A tyrosine on a loop, with a proline, leucines and charged side chains nearby, marks this site on the CheX-like domain protein of Wolinella succinogenes. All structures here are models, so every effect on binding is a prediction, not a measurement.

The target: MIEVLEKAFIKSIQEMLEETPKKAKRMMKNGFISSIEILSSGERIPVFLIIRPLLLQALANRLLGEKEPDEATLIDLANELSNLVVGVAKVIASDEGKDFTISTPQFLKIGKFEPKSEASLHFKTSYSFCSLYIGAVRG

The starting minibinder: SREEREQELIRLARAYANQQGMNFDDVIRKARSGEPMSDREFFLIEDALGGDDDYDDDDDDIYRARSAYFGPEMLALYRRLKAL

Predicted starting complex, target first:
Amino acid sequence: MIEVLEKAFIKSIQEMLEETPKKAKRMMKNGFISSIEILSSGERIPVFLIIRPLLLQALANRLLGEKEPDEATLIDLANELSNLVVGVAKVIASDEGKDFTISTPQFLKIGKFEPKSEASLHFKTSYSFCSLYIGAVRG
Amino acid sequence: SREEREQELIRLARAYANQQGMNFDDVIRKARSGEPMSDREFFLIEDALGGDDDYDDDDDDIYRARSAYFGPEMLALYRRLKAL
Repeated sequence: MIEVLEKAFIKSIQEMLEETPKKAKRMMKNGFISSIEILSSGERIPVFLIIRPLLLQALANRLLGEKEPDEATLIDLANELSNLVVGVAKVIASDEGKDFTISTPQFLKIGKFEPKSEASLHFKTSYSFCSLYIGAVRG
Repeated sequence: SREEREQELIRLARAYANQQGMNFDDVIRKARSGEPMSDREFFLIEDALGGDDDYDDDDDDIYRARSAYFGPEMLALYRRLKAL
């Protein structure tokens, strides 16, 4: 799962920003927080994206042509990024003979990420940072 | 170039600050002077100039990155922003 999400995030950023993000050592704990669930083999796997504001600003500028997006737009983009990343992960997994379904993303808050996680990925783009946390599987 | 990317990041940071009701120049002044800053002001500074490259040494000291926001690192950040 984590390797598929890594490939999916990289591909998503390549498609949206025409750049290849690097893995970062720093763990983002504060930002716009979006949640989405992967449903696989009767298990629910929560995935959290912690997205720094300037990454969302860059996406608004580049994808929507909005120079001064309001907060609702940034929140919508946070959820759209979650949806794109996990959607790309589904395609990659399907190519490997695996399948899962995806929930609708839910925006949680702008602030500190506190839930426990079992795995994480951390990325740096030209504009700012994003971290992905994989939470405890729920049955 | 690095300078072009930094200028783009500053424009994005100013736009975000305006949208959030923050004065970007006041945030920079606070960072330089060591005045208290809100979590959103810290997020803005941290994003604007990629101070994360300096923070990549967090394996050495868990508090080093916070010191960068109030000490000489913040002054270097301010100098780069003033060049705009």

Each step makes substitutions in the binder and is compared with the reference, the best design so far. The starting design has no reliable placement on the target.

What does Lys30→Arg + Tyr55→Asp do? It ranks better and becomes the reference. The binder now has a credible pose, but neither new residue holds a steady target contact, so the contacts leave the gain unexplained.

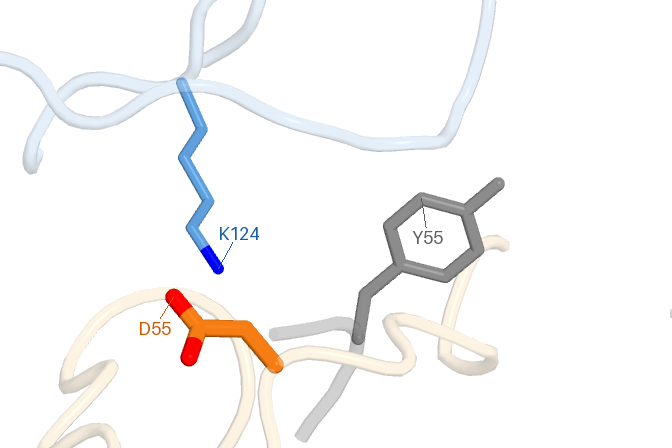
Tyr55→Asp and the target's Lys124, with the old binder laid onto the new pose, the old side chain gray, the new one orange and target residues blue. Dashes in these pictures mark polar contacts in a single prediction; some don't hold up in repeat predictions, and the text doesn't count them.

How does Glu8→Gln + Asp54→Ala fare? It is expected to hurt. Glu8, in the binder's first helix, hydrogen-bonds to the target's Tyr127 and rests against it, whereas neutral Gln8 only grazes it. Ala54 loses a faint loop contact with the target's Lys25. The pose also shifts, taking the binder's Phe43 off the target's Ile110.

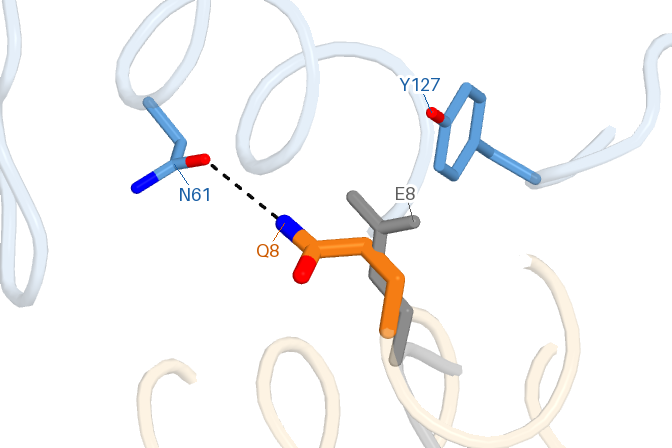
Glu8→Gln with the target's Asn61 and Tyr127.

What about Arg11→Leu + Leu12→Ile? The pair ranks far worse, with no dependable pose. Arg11 has no steady contact to lose, but Leu12 nestles against the target's Gln57, Ala58 and Tyr127. Isoleucine branches closer to the backbone and may fit there poorly, though the substitutions are not separated.

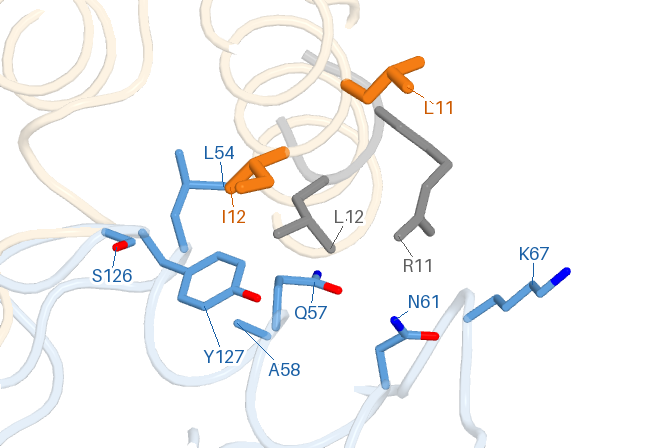
Arg11→Leu + Leu12→Ile overlaid on the reference pose, with the target's Gln57, Ala58 and Tyr127.

What follows from Ala15→Trp + Asp47→Tyr? Predicted binding diminishes sharply, and the placement becomes uncertain. Asp47, in the third helix, forms a salt bridge with the target's Arg52 and a hydrogen bond to its Ser128. Tyrosine lacks that negative charge, and tryptophan may crowd the target's Gln57, Lys67 and Glu68, which little Ala15 just brushes.

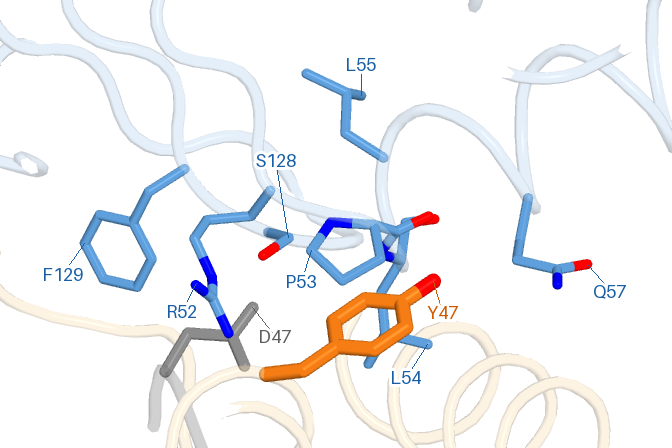
Asp47→Tyr overlaid on the reference pose, with the target's Arg52, Ser128 and Phe129.

Where does Tyr16→Arg + Glu46→Asp land? It ranks worse. Tyr16 lies against the target's Pro53, Gln57 and Leu74, and arginine misses the leucine. Asp46 forms salt bridges with the target's Arg26 and Arg52 but drops the hydrogen bond to its Asn30, while the binder's Phe43 loses several contacts. Added charge pairing apparently does not repay these losses.

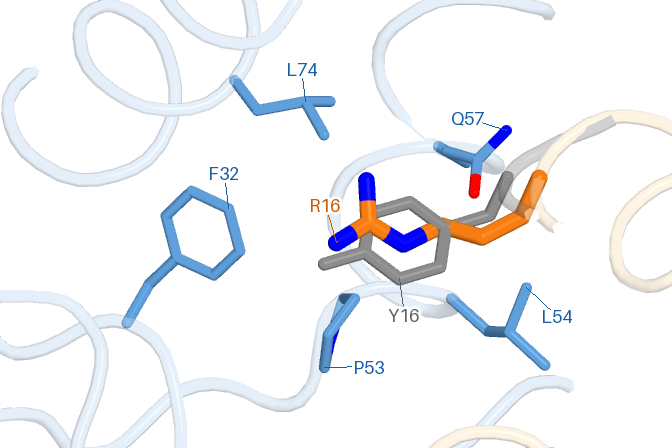
Tyr16→Arg with the target's Pro53, Gln57 and Leu74.

How is Glu8→Met + Asp54→Glu predicted to behave? It is expected to hurt badly, leaving no trustworthy pose. Methionine cannot reproduce Glu8's hydrogen bond to the target's Tyr127. That seems a likelier cause than lengthening a loop acid that only skims the target's Lys25.

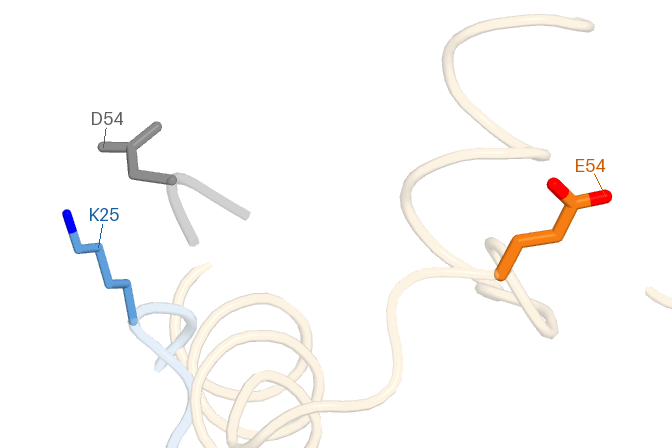
Asp54→Glu overlaid on the reference pose, with the target's Lys25.

What happens with Arg5→Met + Tyr16→Phe? The design ranks far worse and cannot be placed reliably. Arg5 leans on the target's Ser126, and Tyr16 covers its Pro53 and Leu74. The first substitution removes a charge and the second a hydroxyl, and either could matter.

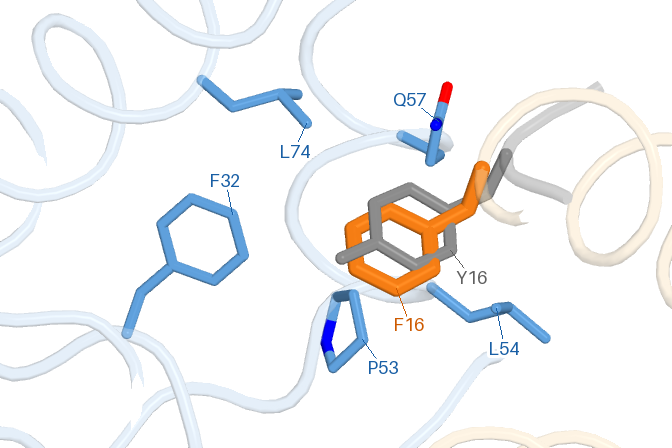
Tyr16→Phe with the target's Phe32, Pro53 and Leu74.

What comes of Gln19→Gly + Phe43→Ile + Glu46→Leu? It is predicted to boost binding greatly and becomes the reference. In a shifted pose, Ile43 keeps the target's Asn30, Gly31, Pro53 and Ile110, trading its Arg52 for Gly111. Leu46 replaces polar bonds with simple packing against the target's Asn30 and Arg52.

Gln19 had rested on the target's Asp70, and glycine only skims that loop. This may let its neighbors approach, since the binder's Asn18 now hydrogen-bonds to the target's Glu68 and Gln20 meets the target's Glu71. The three substitutions share the credit.

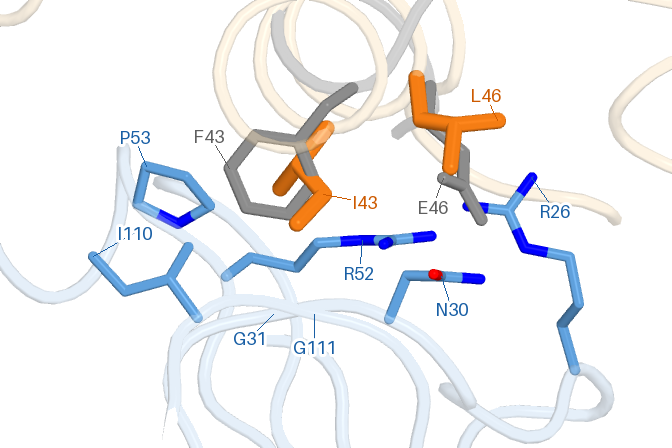
Phe43→Ile + Glu46→Leu with the target's Asn30, Gly31, Arg52, Pro53 and Ile110.

How does Gln20→Glu + Phe42→Val compare? It ranks worse. Glu20 still touches the target's Glu71, but now sets one negative charge beside another, a plausible penalty. Val42 gives up only a glancing contact with the target's Asn30.

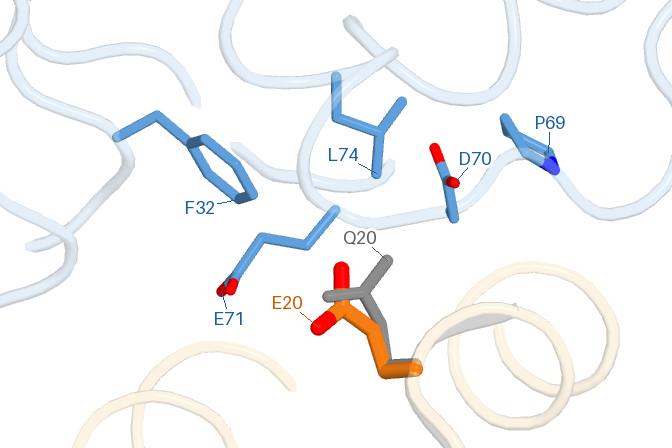
Gln20→Glu with the target's Asp70 and Glu71.

What is the effect of Glu8→Arg + Ile10→Phe? It is expected to help, and both substitutions enter the reference. In the shifted pose Glu8 scarcely reaches the target's Tyr127, whereas the longer Arg8 hydrogen-bonds to the backbone of its Ser126. The binder's Gln20 also gains a bond to the backbone of the target's Pro69. Position 10 has no steady contact either way, so arginine is the likelier contributor.

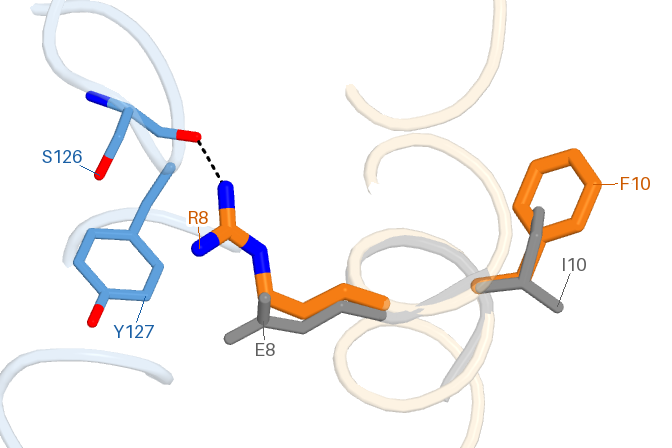
Glu8→Arg + Ile10→Phe with the target's Ser126 and Tyr127.

And Tyr16→Phe + Asp39→Glu + Gly51→Asp? Predicted binding diminishes. Phe16 keeps the ring's contacts with the target's Phe32, Pro53, Gln57 and Leu74, Glu39 makes light contacts, and Asp51 gains a salt bridge with the target's Arg26. However, the binder's Ile43 slips off the target's Gly31 and Ile110, and Gln20 loses its backbone partner, which may outweigh the gains.

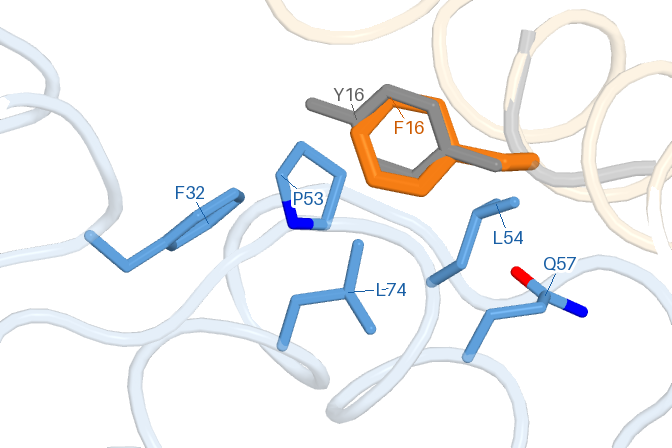
Tyr16→Phe with the target's Phe32, Pro53, Gln57 and Leu74.

What does Tyr16→Phe + Phe42→Arg bring? It ranks far worse. Phe16 again preserves the ring contacts, and Arg42 adds a hydrogen bond to the target's Asn30. Yet the binder's Ala13, Ile43 and Leu46 part from the target's Leu54, Ile110 and Asn30, respectively. Every design with Phe16 ranks worse, hinting that the hydroxyl matters, but that substitution never comes alone.

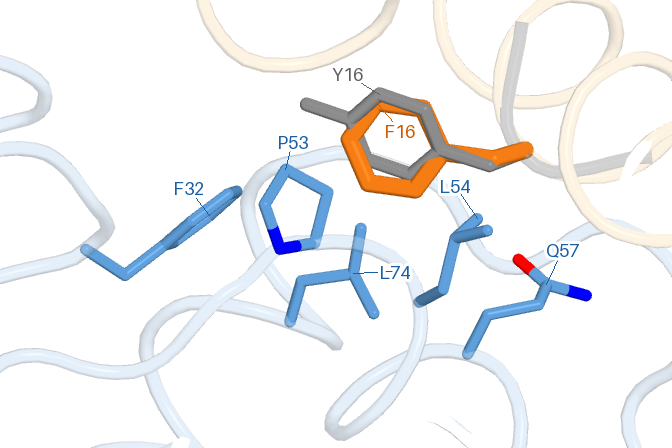
Tyr16→Phe with the target's Phe32, Pro53 and Leu74.

How does Gly19→Gln + Arg30→Lys + Asp55→Tyr turn out? Restoring these starting residues is expected to hurt greatly. Gln19 bonds to the target's Gln57 and presses on its Glu68, seemingly displacing the binder's Asn18. Tyr55 forfeits the salt bridge that Asp55 makes with the target's Lys124 in the reference. Position 30 remains without steady contact.

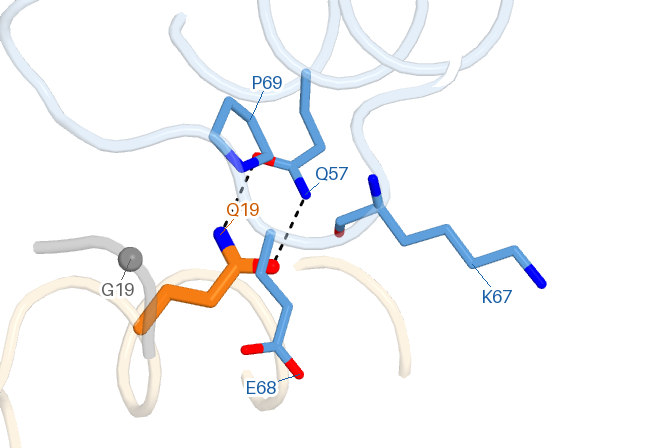
Gly19→Gln with the target's Gln57, Glu68 and Pro69.

What about Gly51→Asp + Asp54→Pro? This loop variant ranks worse. Asp51 only brushes the target's Arg26 and Phe129, and Pro54 loses a faint touch on its Lys124. Removing glycine and adding proline both restrict a backbone, which might explain why the binder's Leu46 leaves the target's Asn30.

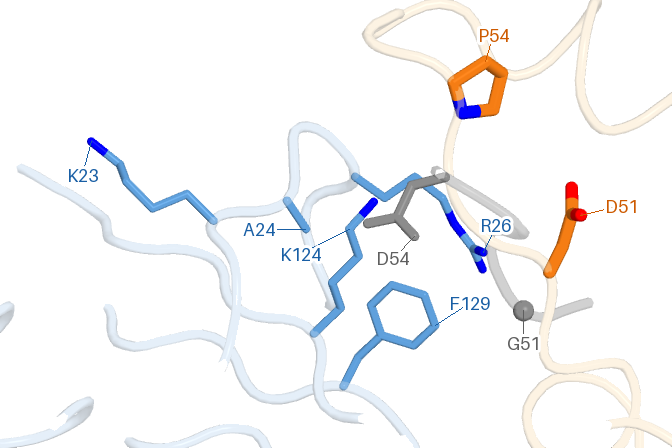
Gly51→Asp + Asp54→Pro with the target's Arg26, Lys124 and Phe129.

What results from Leu12→His + Asn18→Lys? The pair is predicted to diminish binding. His12 keeps leucine's contacts with the target's Gln57 and Tyr127, and Lys18 exchanges a hydrogen bond to the target's Glu68 for a salt bridge. The contacts offer no clear cause, though polar histidine may suit this spot less than leucine.

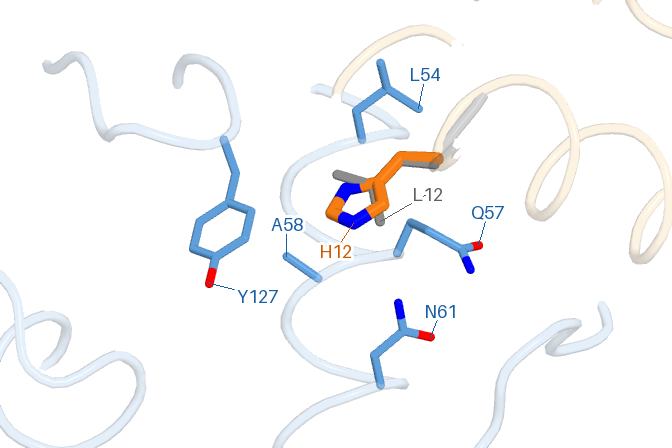
Leu12→His with the target's Gln57, Ala58 and Tyr127.

How does Ile43→Arg + Leu46→Met + Glu73→Ala rank? Far worse, with no convincing pose. Ile43 fits among the target's Gly31, Pro53 and Ile110, a largely nonpolar patch probably ill suited to a long, charged arginine. Leu46 touches the target's Asn30 and Glu73 has no steady partner, but their substitutions could contribute too.

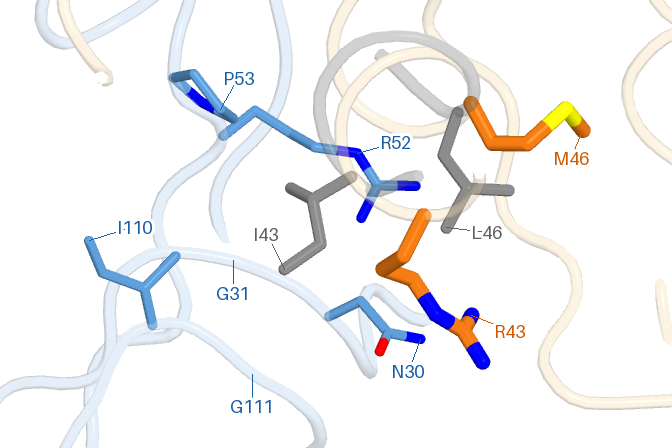
Ile43→Arg + Leu46→Met overlaid on the reference pose, with the target's Asn30, Pro53 and Ile110.

What does Tyr16→Ala + Asp54→Glu change? It is expected to hurt. Alanine retains only the target's Gln57, abandoning its Phe32, Pro53 and Leu74. The binder's Gln20 and Leu44 pick up the leucine and proline, but apparently cannot replace the ring. Glu54 makes no steady contact.

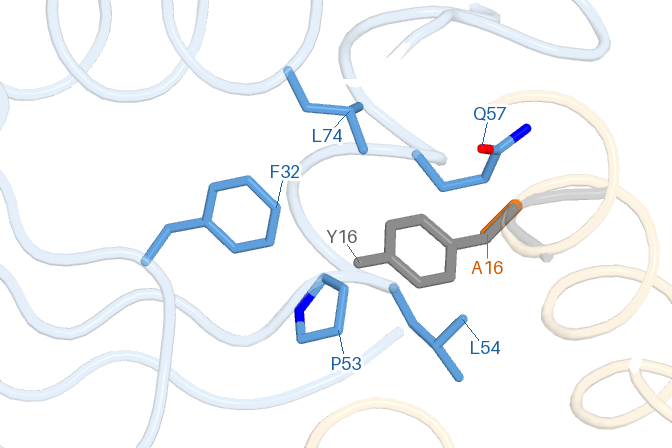
Tyr16→Ala with the target's Phe32, Pro53, Gln57 and Leu74.

Where does Arg8→Met + Glu73→Leu leave the design? It ranks far worse and has no reliable placement. Methionine's side chain cannot donate Arg8's hydrogen bond to the backbone of the target's Ser126. Glu73, in the fifth helix, has no steady target contact, though replacing it could affect the binder's fold.

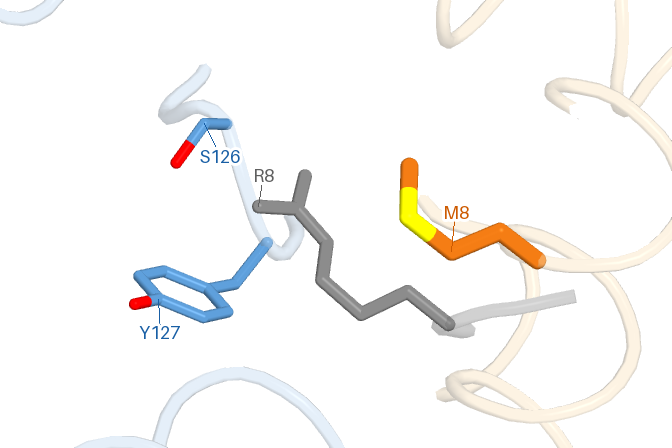
Arg8→Met overlaid on the reference pose, with the target's Ser126 and Tyr127.

Which design is best overall? It carries Glu8→Arg + Ile10→Phe + Gln19→Gly + Lys30→Arg + Phe43→Ile + Glu46→Leu + Tyr55→Asp, ranks far better than the start and has a confidently modeled interface.

Its sequence: SREEREQRLFRLARAYANGQGMNFDDVIRRARSGEPMSDREFILILDALGGDDDDDDDDDDIYRARSAYFGPEMLALYRRLKAL

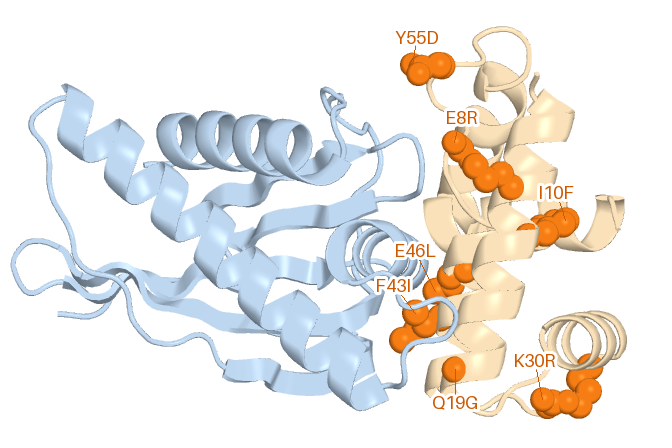
The whole final complex, with the target pale blue, the binder pale orange and side chains that differ from the start as orange spheres.

What does this target want from a binder? The predictions favor a nonpolar center supplied by the first and third helices. Tyr16 lays a ring over the target's Phe32, Pro53 and Leu74, and Ile43 fits between its Gly31, Pro53 and Ile110, with Leu46 alongside. Leu9 and Leu12 meet the target's Tyr127.

Around that center, they favor well-placed polar groups. Arg8 donates a hydrogen bond to the backbone of the target's Ser126, and Asp47 bonds to its Ser128 and Leu54 backbone. Neutral Asn18 and Gln20, flanking tiny Gly19, engage the target's acidic stretch from Glu68 to Glu71. Arg40 and Asp55 pair with the target's Glu71 and Lys124.

Most substitutions come in groups, so individual lessons are inferences. The models argue against replacing Tyr16 or Leu12, and against methionine at binder position 8, bulk at 15 or 19, an acid at 20 and a charge at 43. Above all, they disfavor gaining an outlying salt bridge or hydrogen bond at the cost of central packing.